User: The target is the arabinose operon regulatory protein from Bacillota: MNINQETLEKISKMSGTKLKNLFKEKYGQSITEYTQRKRMNVAETLLLNTELPIKEIAESVGYTSHSKFSIYYKRYKGKLPSEVRSLACEHHNLNCDCCD

The starting nanobody, numbered sequentially along its chain, is: QWQLVESGGGLVQAGGSLRLSCTASGFTISDKLMGWYRQTAGNEREWVAFILSDGFTVYADSVKGRFTISRDNAKNTVYLQMNSLKPEDTAVYYCATYRGRRGGPPSWGQGTPVTVSS

Predicted complex (target, then binder):
């Protein structure tokens, strides 16, 4: 399931229990759950492919708290962002300081 | 063998707009994370925006609401629409991609200079 960012923003601005129910019926999850899962997938892409600090990745996907981001990321992905980054550092001979 | 070529930079008045283009050759961008960085004199390159292969975009706080990154996979090209430009946006802008290695440095274009006069 892949709903574009513009569509999600439009839906999130609309009010109405009917629209939210239709979304869940069509896509099998709530708008909120889908949005959070998408944020974690985007964060994972940035963690695996870039050298951006984890704090900046968290902010870019909508979290002001690095701690809260890490908790939600682990809930959705099974690992902390620092653990994912540490594996990437090992594979690319990066300084482990890119990890928390 | 592969190449990223930026264009569209130049001199513009504060409050003005520019559209940068980045065309890839030697590889297809459709499954790649693409992005823009910029570098001011005496500083390290800083990220500006990324666009994921599925079209999702993220922006640095300094450019949110003013800059828009987009992609055209048929033309193998990424764009950066820069609106409401400020003198602080003066920099060399670099197109970037991450070519299949996890956590490695990006591959860069040659850069296109942008000057915003007050």

Reply: All structures and binding effects discussed here are computed, not measured.

User: What does I29V+F56Y+G104L+P105K do to the nanobody?

Reply: Ile29 in CDR1 has no stable contact, and Phe56 in CDR2 rests against the target's Gln5, Lys38 and Val42. In CDR3, Gly104 grazes target Asn49, Glu51 and His92, while Pro105 grazes Glu51. Predicted binding is stronger, so this variant becomes the reference, the design that substitutions build on and are compared with. Tyr56 keeps the same partners, Leu104 packs against target His92, and Val29 and Lys105 make no lasting contact. Binder Leu33 gains target Leu46, while binder Phe50 loses Leu46 and Thr50. The new leucine's packing may help, but no substitution can be credited individually.

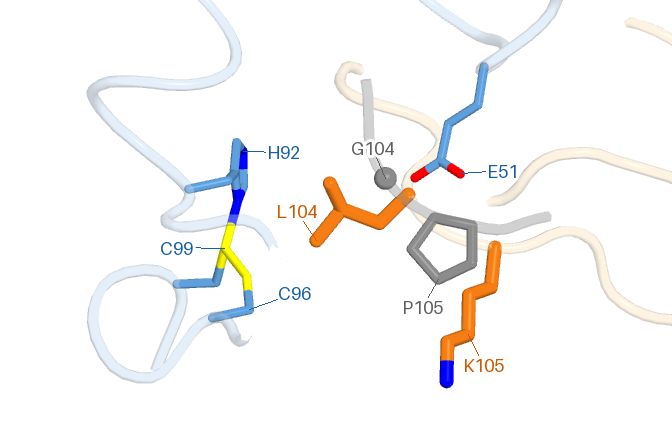
G104L+P105K near target Glu51 and His92, with old side chains gray, new ones orange and target residues blue. Each close-up shows one of several predicted models, with close polar atoms joined by dashes; the discussion ignores those that don't recur across predictions.

User: With Leu104 now against the target's His92, what about L104R?

Reply: Predicted binding is essentially unchanged, and the reference keeps leucine. Arg104 lies along target Leu48, Asn49, Thr50, Glu51 and Cys98 and hydrogen-bonds to the Thr50 backbone. It also approaches target Arg85, so repulsion between positive charges may cancel the benefit of the wider contact.

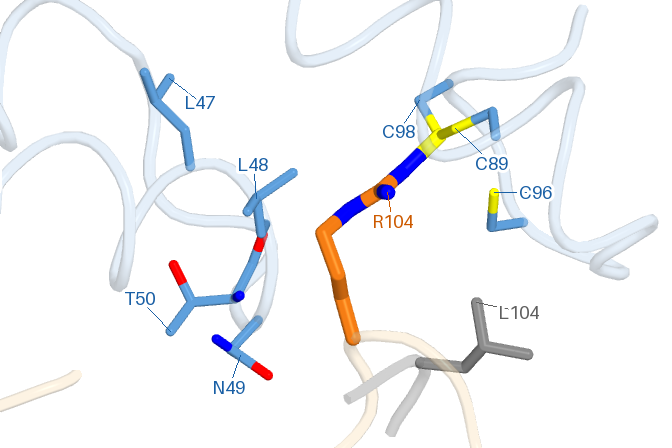
L104R beside target Leu48, Asn49, Thr50 and Cys98.

User: Tyr98 in CDR3 sits against target Asn49 and Thr50. How does Y98S fare?

Reply: It weakens predicted binding, so tyrosine stays. Ser98 touches target Asn49 and hydrogen-bonds to its backbone, but does not reach Thr50. Binder Phe50 picks up that threonine, while binder Leu104 loses target His92. A small polar group apparently cannot replace the ring's broad surface, even with an added hydrogen bond.

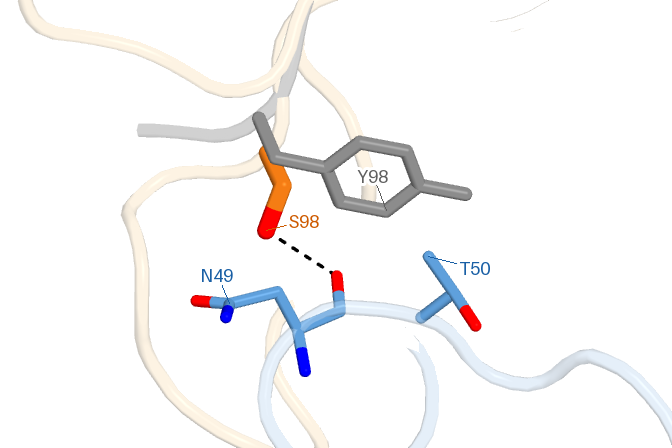
Y98S with target Asn49 and Thr50.

User: What happens with L52T+D54G+Y56N+G100P?

Reply: In CDR2, binder Leu52 covers target Val42 and Thr45, Asp54 forms a salt bridge with target Lys38, and Tyr56 meets target Gln5, Lys38 and Val42. Gly100 in CDR3 skims target Asn49. Predicted binding is much weaker, and the variant is dropped. No reliable bound arrangement emerges, so its contacts are unknown. Stripping both nonpolar surface and a charge pair from CDR2 is a plausible cause, though proline could also distort CDR3.

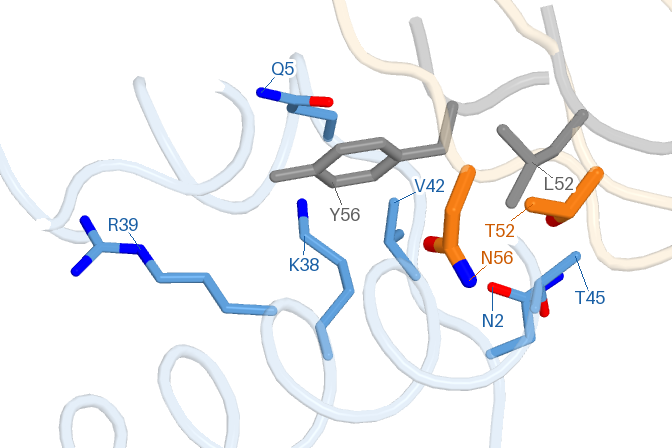
L52T+Y56N near target Gln5, Lys38, Val42 and Thr45.

User: And V29I+L33D+L52D+Y56F?

Reply: In CDR1, Val29 has no regular partner and Leu33 touches target Leu46, while binder Leu52 and Tyr56 share the patch around target Val42. The reference stands, because predicted binding is weaker. Asp52 forms a salt bridge with target Lys38 and touches Val42, but Asp33 only brushes target Thr45, and Phe56 retains just Val42. The binder shifts: its Trp47 loses target Glu56 and Ser60, its Phe50 loses target Leu52, and its Glu44 nears the like-charged target Glu51. Placing charges where leucines met nonpolar surface probably costs more than the salt bridge returns.

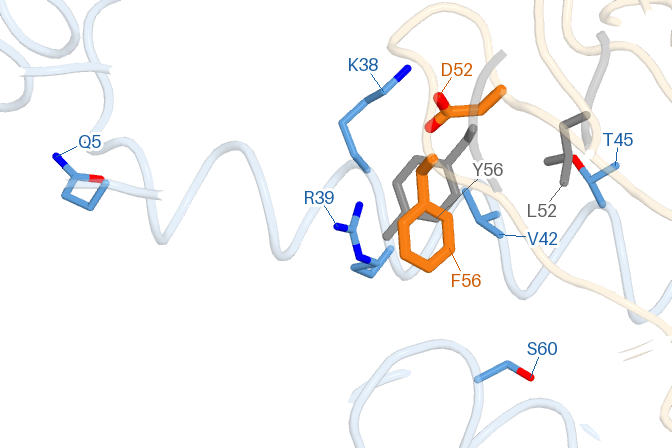
L52D+Y56F among target Gln5, Lys38, Val42 and Thr45.

User: How about L52M+T57Q+V58Y+R102Y?

Reply: Binder Leu52 lies on target Val42 and Thr45. Further along CDR2, Thr57 hydrogen-bonds to target Gln5 through both backbone and side chain, and Val58 contacts target Ser60. Arg102 in CDR3 only skims target His92. This combination makes predicted binding far weaker and is not kept. With no dependable placement the cause is uncertain, but the larger CDR2 side chains may crowd the interface and disrupt the bonds to Gln5.

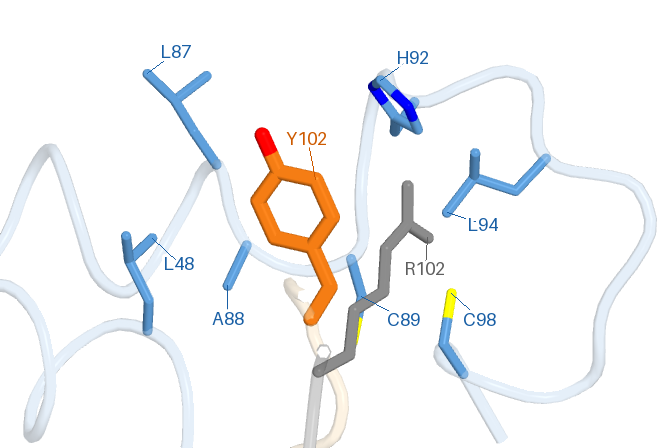
R102Y near target Leu48, Cys89 and His92.

User: Phe50 in CDR2 touches the target's own Leu52. What comes of F50V?

Reply: Binding is predicted to be weaker, so phenylalanine remains. Val50 hardly reaches target Leu46 and Leu52. Its neighbors rearrange, with Leu33 moving from target Leu46 to Asn49, Val58 gaining Leu46, and Tyr98 losing Asn49. Valine is hydrophobic too, but seems too short to fill this space.

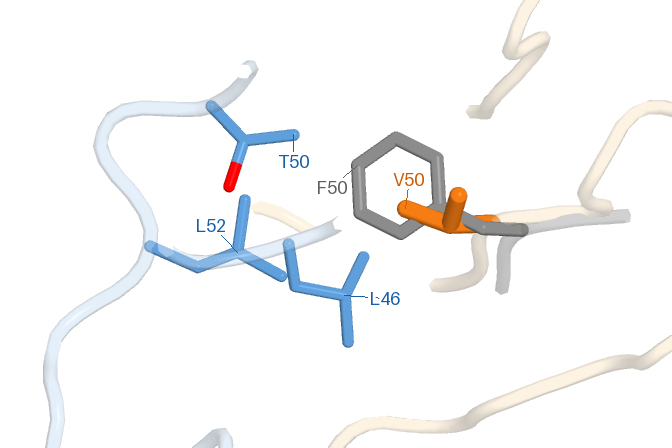
F50V facing target Leu46, Thr50 and Leu52.

User: Binder Leu33 rests on target Leu46. What does L33F give?

Reply: Weaker predicted binding, and leucine is retained. Phe33 contacts target Leu46, Asn49 and Thr50, and binder Phe50 also gains Leu46. These added contacts do not explain the result, and they show that touching more of the target need not improve a design.

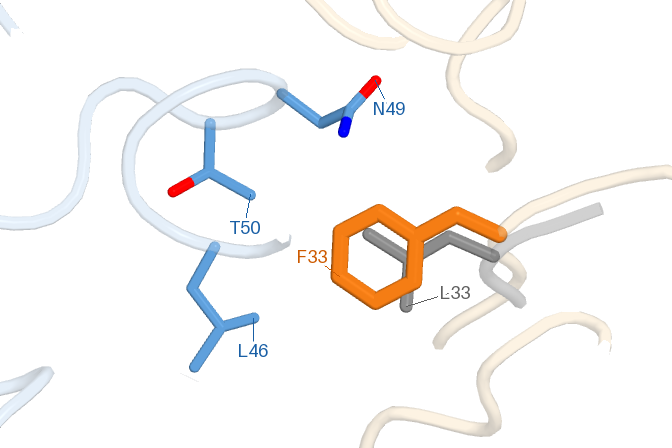
L33F with target Leu46, Asn49 and Thr50.

User: Binder Asp54 pairs with target Lys38. What is the effect of D54E?

Reply: Predicted binding weakens, leaving aspartate in place. Glu54 carries the same charge but holds no steady contact. Its extra methylene probably puts the carboxylate out of position for the salt bridge, suggesting that geometry matters here as well as charge.

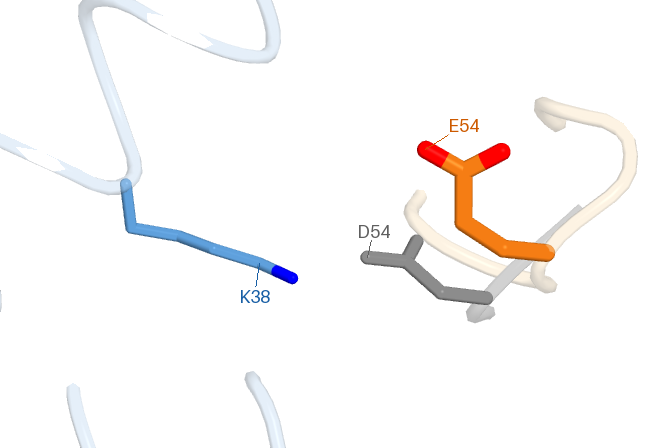
D54E and target Lys38.

User: What about G55T+T57N+Y98S+R102N?

Reply: Gly55 in CDR2 has no stable partner, Thr57 bonds to target Gln5, Tyr98 covers target Asn49 and Thr50, and Arg102 grazes target His92. Predicted binding becomes much weaker, so none is adopted. The variant cannot be placed with confidence. Y98S is already unfavorable alone, and altering Thr57 or the flexible glycine may add to the damage.

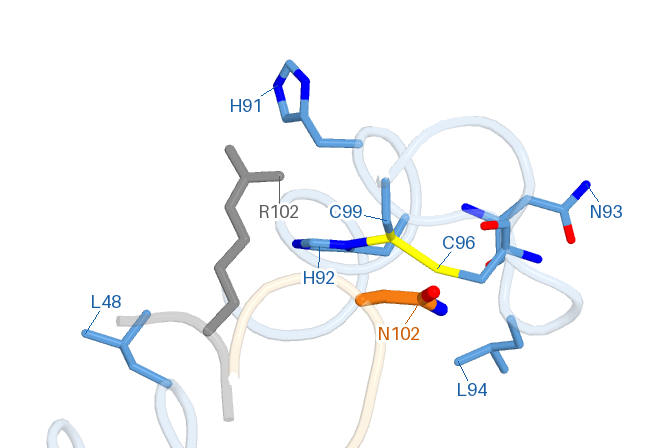
R102N near target His91, His92 and Asn93, with the variant overlaid on the reference pose.

User: Binder Val58 sits against target Ser60. How does V58M do?

Reply: Predicted binding is far weaker from this one substitution, and valine stays. There is no trustworthy complex to read contacts from. A likely explanation is that the site accommodates a compact, branched side chain but has little room for a long one.

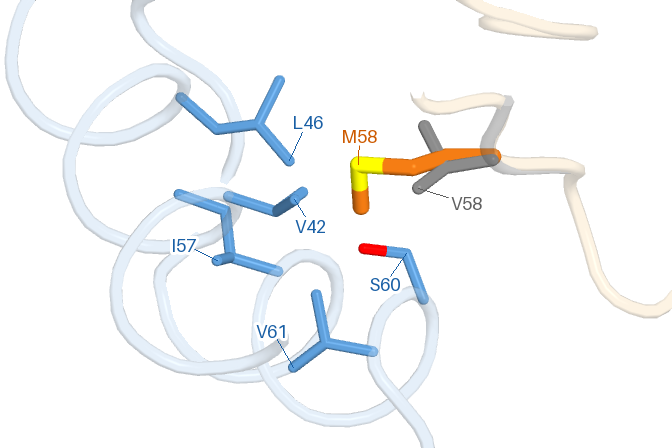
V58M near target Leu46, Ser60 and Val61, with the variant superimposed on the reference pose.

User: What follows from L33K+L52F+D54W+Y56T?

Reply: These binder residues line a helical stretch of the target: Leu33 at Leu46, Leu52 at Val42 and Thr45, Asp54 at Lys38, and Tyr56 at Lys38 and Val42, as well as Gln5. The result is much weaker predicted binding, and the reference is unchanged. No convincing pose is found. Losing the salt bridge, adding bulky rings and putting a charge beside target Leu46 could each contribute.

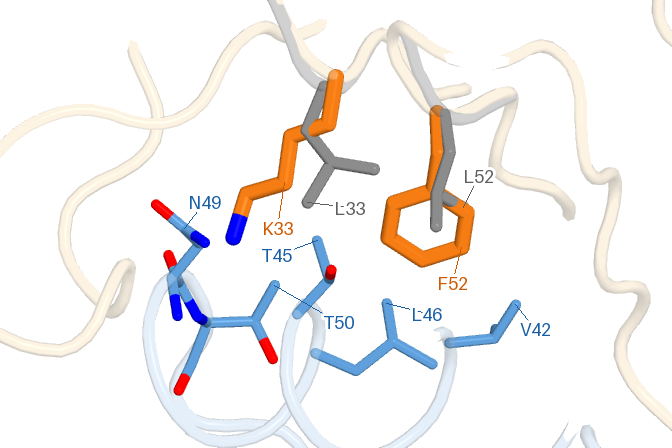
L33K+L52F by target Val42, Thr45 and Leu46, with the variant placed on the reference pose.

User: Returning to binder Val58 and its contact with target Ser60, what does V58T do?

Reply: Predicted binding is weaker, so the reference keeps valine. Thr58 still touches target Ser60 and adds a hydrogen bond to its backbone. Binder Phe50 gains target Leu46, but framework Trp47 loses its hydrogen bond to target Glu56, and binder Leu104 leaves His92. Since threonine nearly matches valine in shape, this site seems to prefer a side chain that is nonpolar as well as small.

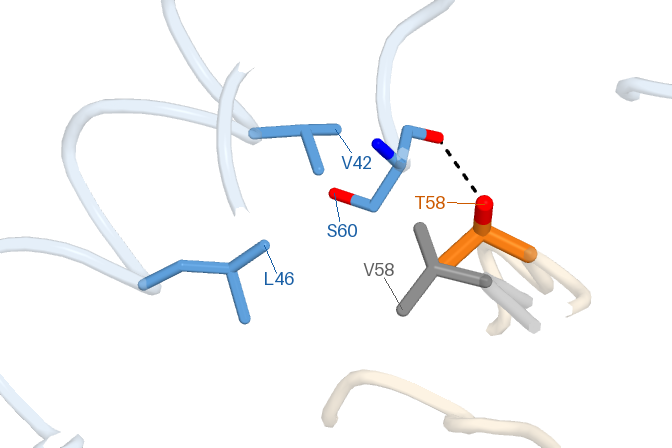
V58T with target Val42, Leu46 and Ser60.

User: And L33H+Y56R+Y98G+R102K?

Reply: Binder Leu33 meets target Leu46, Tyr56 meets Gln5, Lys38 and Val42, Tyr98 meets Asn49 and Thr50, and Arg102 lightly touches His92. Predicted binding is far weaker, and the variant is set aside. Its placement is unresolved. Glycine removes the ring at binder position 98, and Arg56 might be repelled by target Lys38, but the effects cannot be separated.

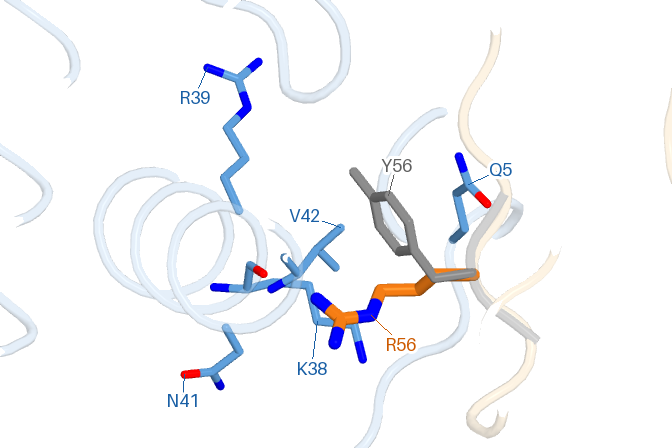
Y56R near target Gln5, Lys38 and Arg39, with the variant overlaid on the reference pose.

User: How does L52T+Y56I+V58L+K105P compare?

Reply: Binder Leu52 and Tyr56 cover the patch around target Val42, Val58 touches target Ser60, and Lys105 has no consistent contact. Here predicted binding is much weaker, so nothing carries forward. No reliable complex is available to inspect. Leucine may be too long at position 58, as methionine seems to be, while the smaller residues at 52 and 56 may leave that patch poorly covered.

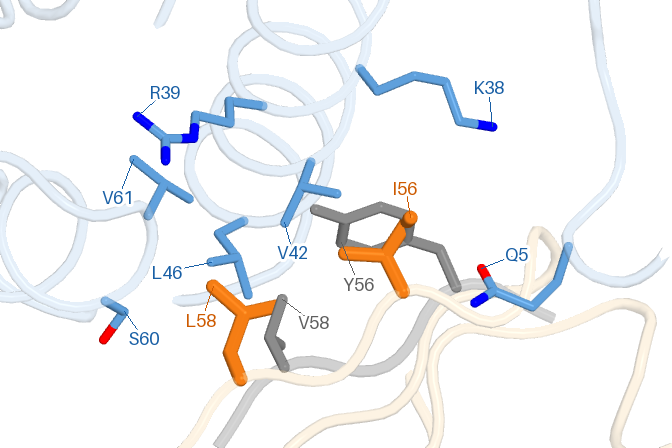
Y56I+V58L near target Gln5, Lys38, Val42 and Ser60.

User: Lys32 in CDR1 makes no stable contact with the target. What does K32Q do?

Reply: It gives stronger predicted binding and becomes the reference. Gln32 has no steady partner either, but binder Phe50 regains target Leu46 and Thr50. Direct contacts at position 32 do not explain the gain. Removing the charge may act indirectly, perhaps by changing how the neighboring loops settle.

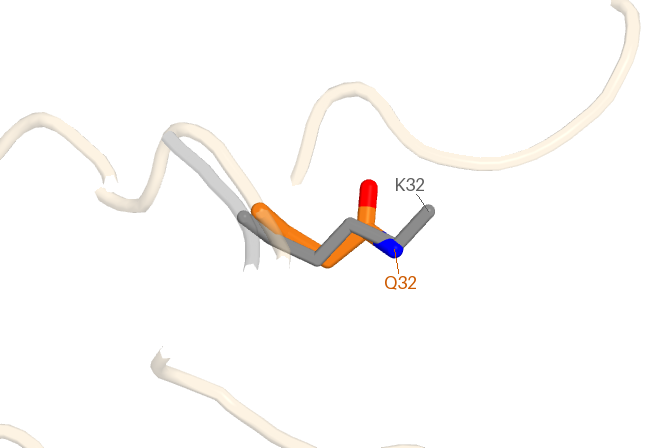
K32Q, with no target residue close enough to be drawn.

User: Which design is best overall?

Reply: The best carries I29V+K32Q+F56Y+G104L+P105K: QWQLVESGGGLVQAGGSLRLSCTASGFTVSDQLMGWYRQTAGNEREWVAFILSDGYTVYADSVKGRFTISRDNAKNTVYLQMNSLKPEDTAVYYCATYRGRRGLKPSWGQGTPVTVSS

Its predicted binding is much stronger than the starting design's, with moderate confidence in the modelled interface. In this model, Leu104 lies against target Asn49, Thr50, Glu51 and His92, and forms a backbone-to-backbone hydrogen bond with Glu51. Binder Lys105 also touches Glu51, and framework Lys64 bonds to the backbone of target Glu59.

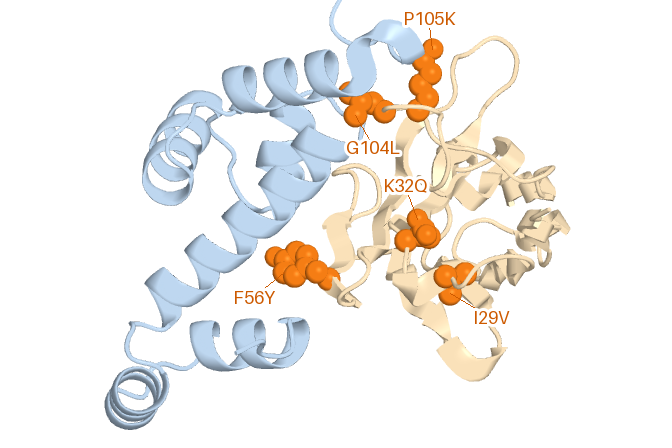
The whole final complex, with the target pale blue, the binder pale orange and side chains that differ from the start as orange spheres.

User: What does this target want from a binder?

Reply: The predictions favor a closely fitted hydrophobic center: binder Leu33 on target Leu46, binder Leu52 on target Val42 and Thr45, and the rings of Trp47 and Phe50 against target Leu52. Binder position 58 does best with compact, nonpolar valine beside target Ser60.

Around that center, they favor a short acidic Asp54 for target Lys38, Thr57 for hydrogen bonds to target Gln5, and aromatic rings at 56, by target Val42, and 98, by target Asn49 and Thr50. The evidence for 52, 56 and 57 comes from contacts and combined substitutions, and for 47 from contacts alone. Binder position 104 accepts leucine or arginine, and 32 prefers glutamine to lysine.

The predictions argue against shrinking the binder's rings at 50 or 98, enlarging 33, lengthening 54 or 58, making 58 polar, or replacing several CDR2 contact residues at once. An extra hydrogen bond or salt bridge does not appear to pay here when it comes at the expense of the nonpolar fit.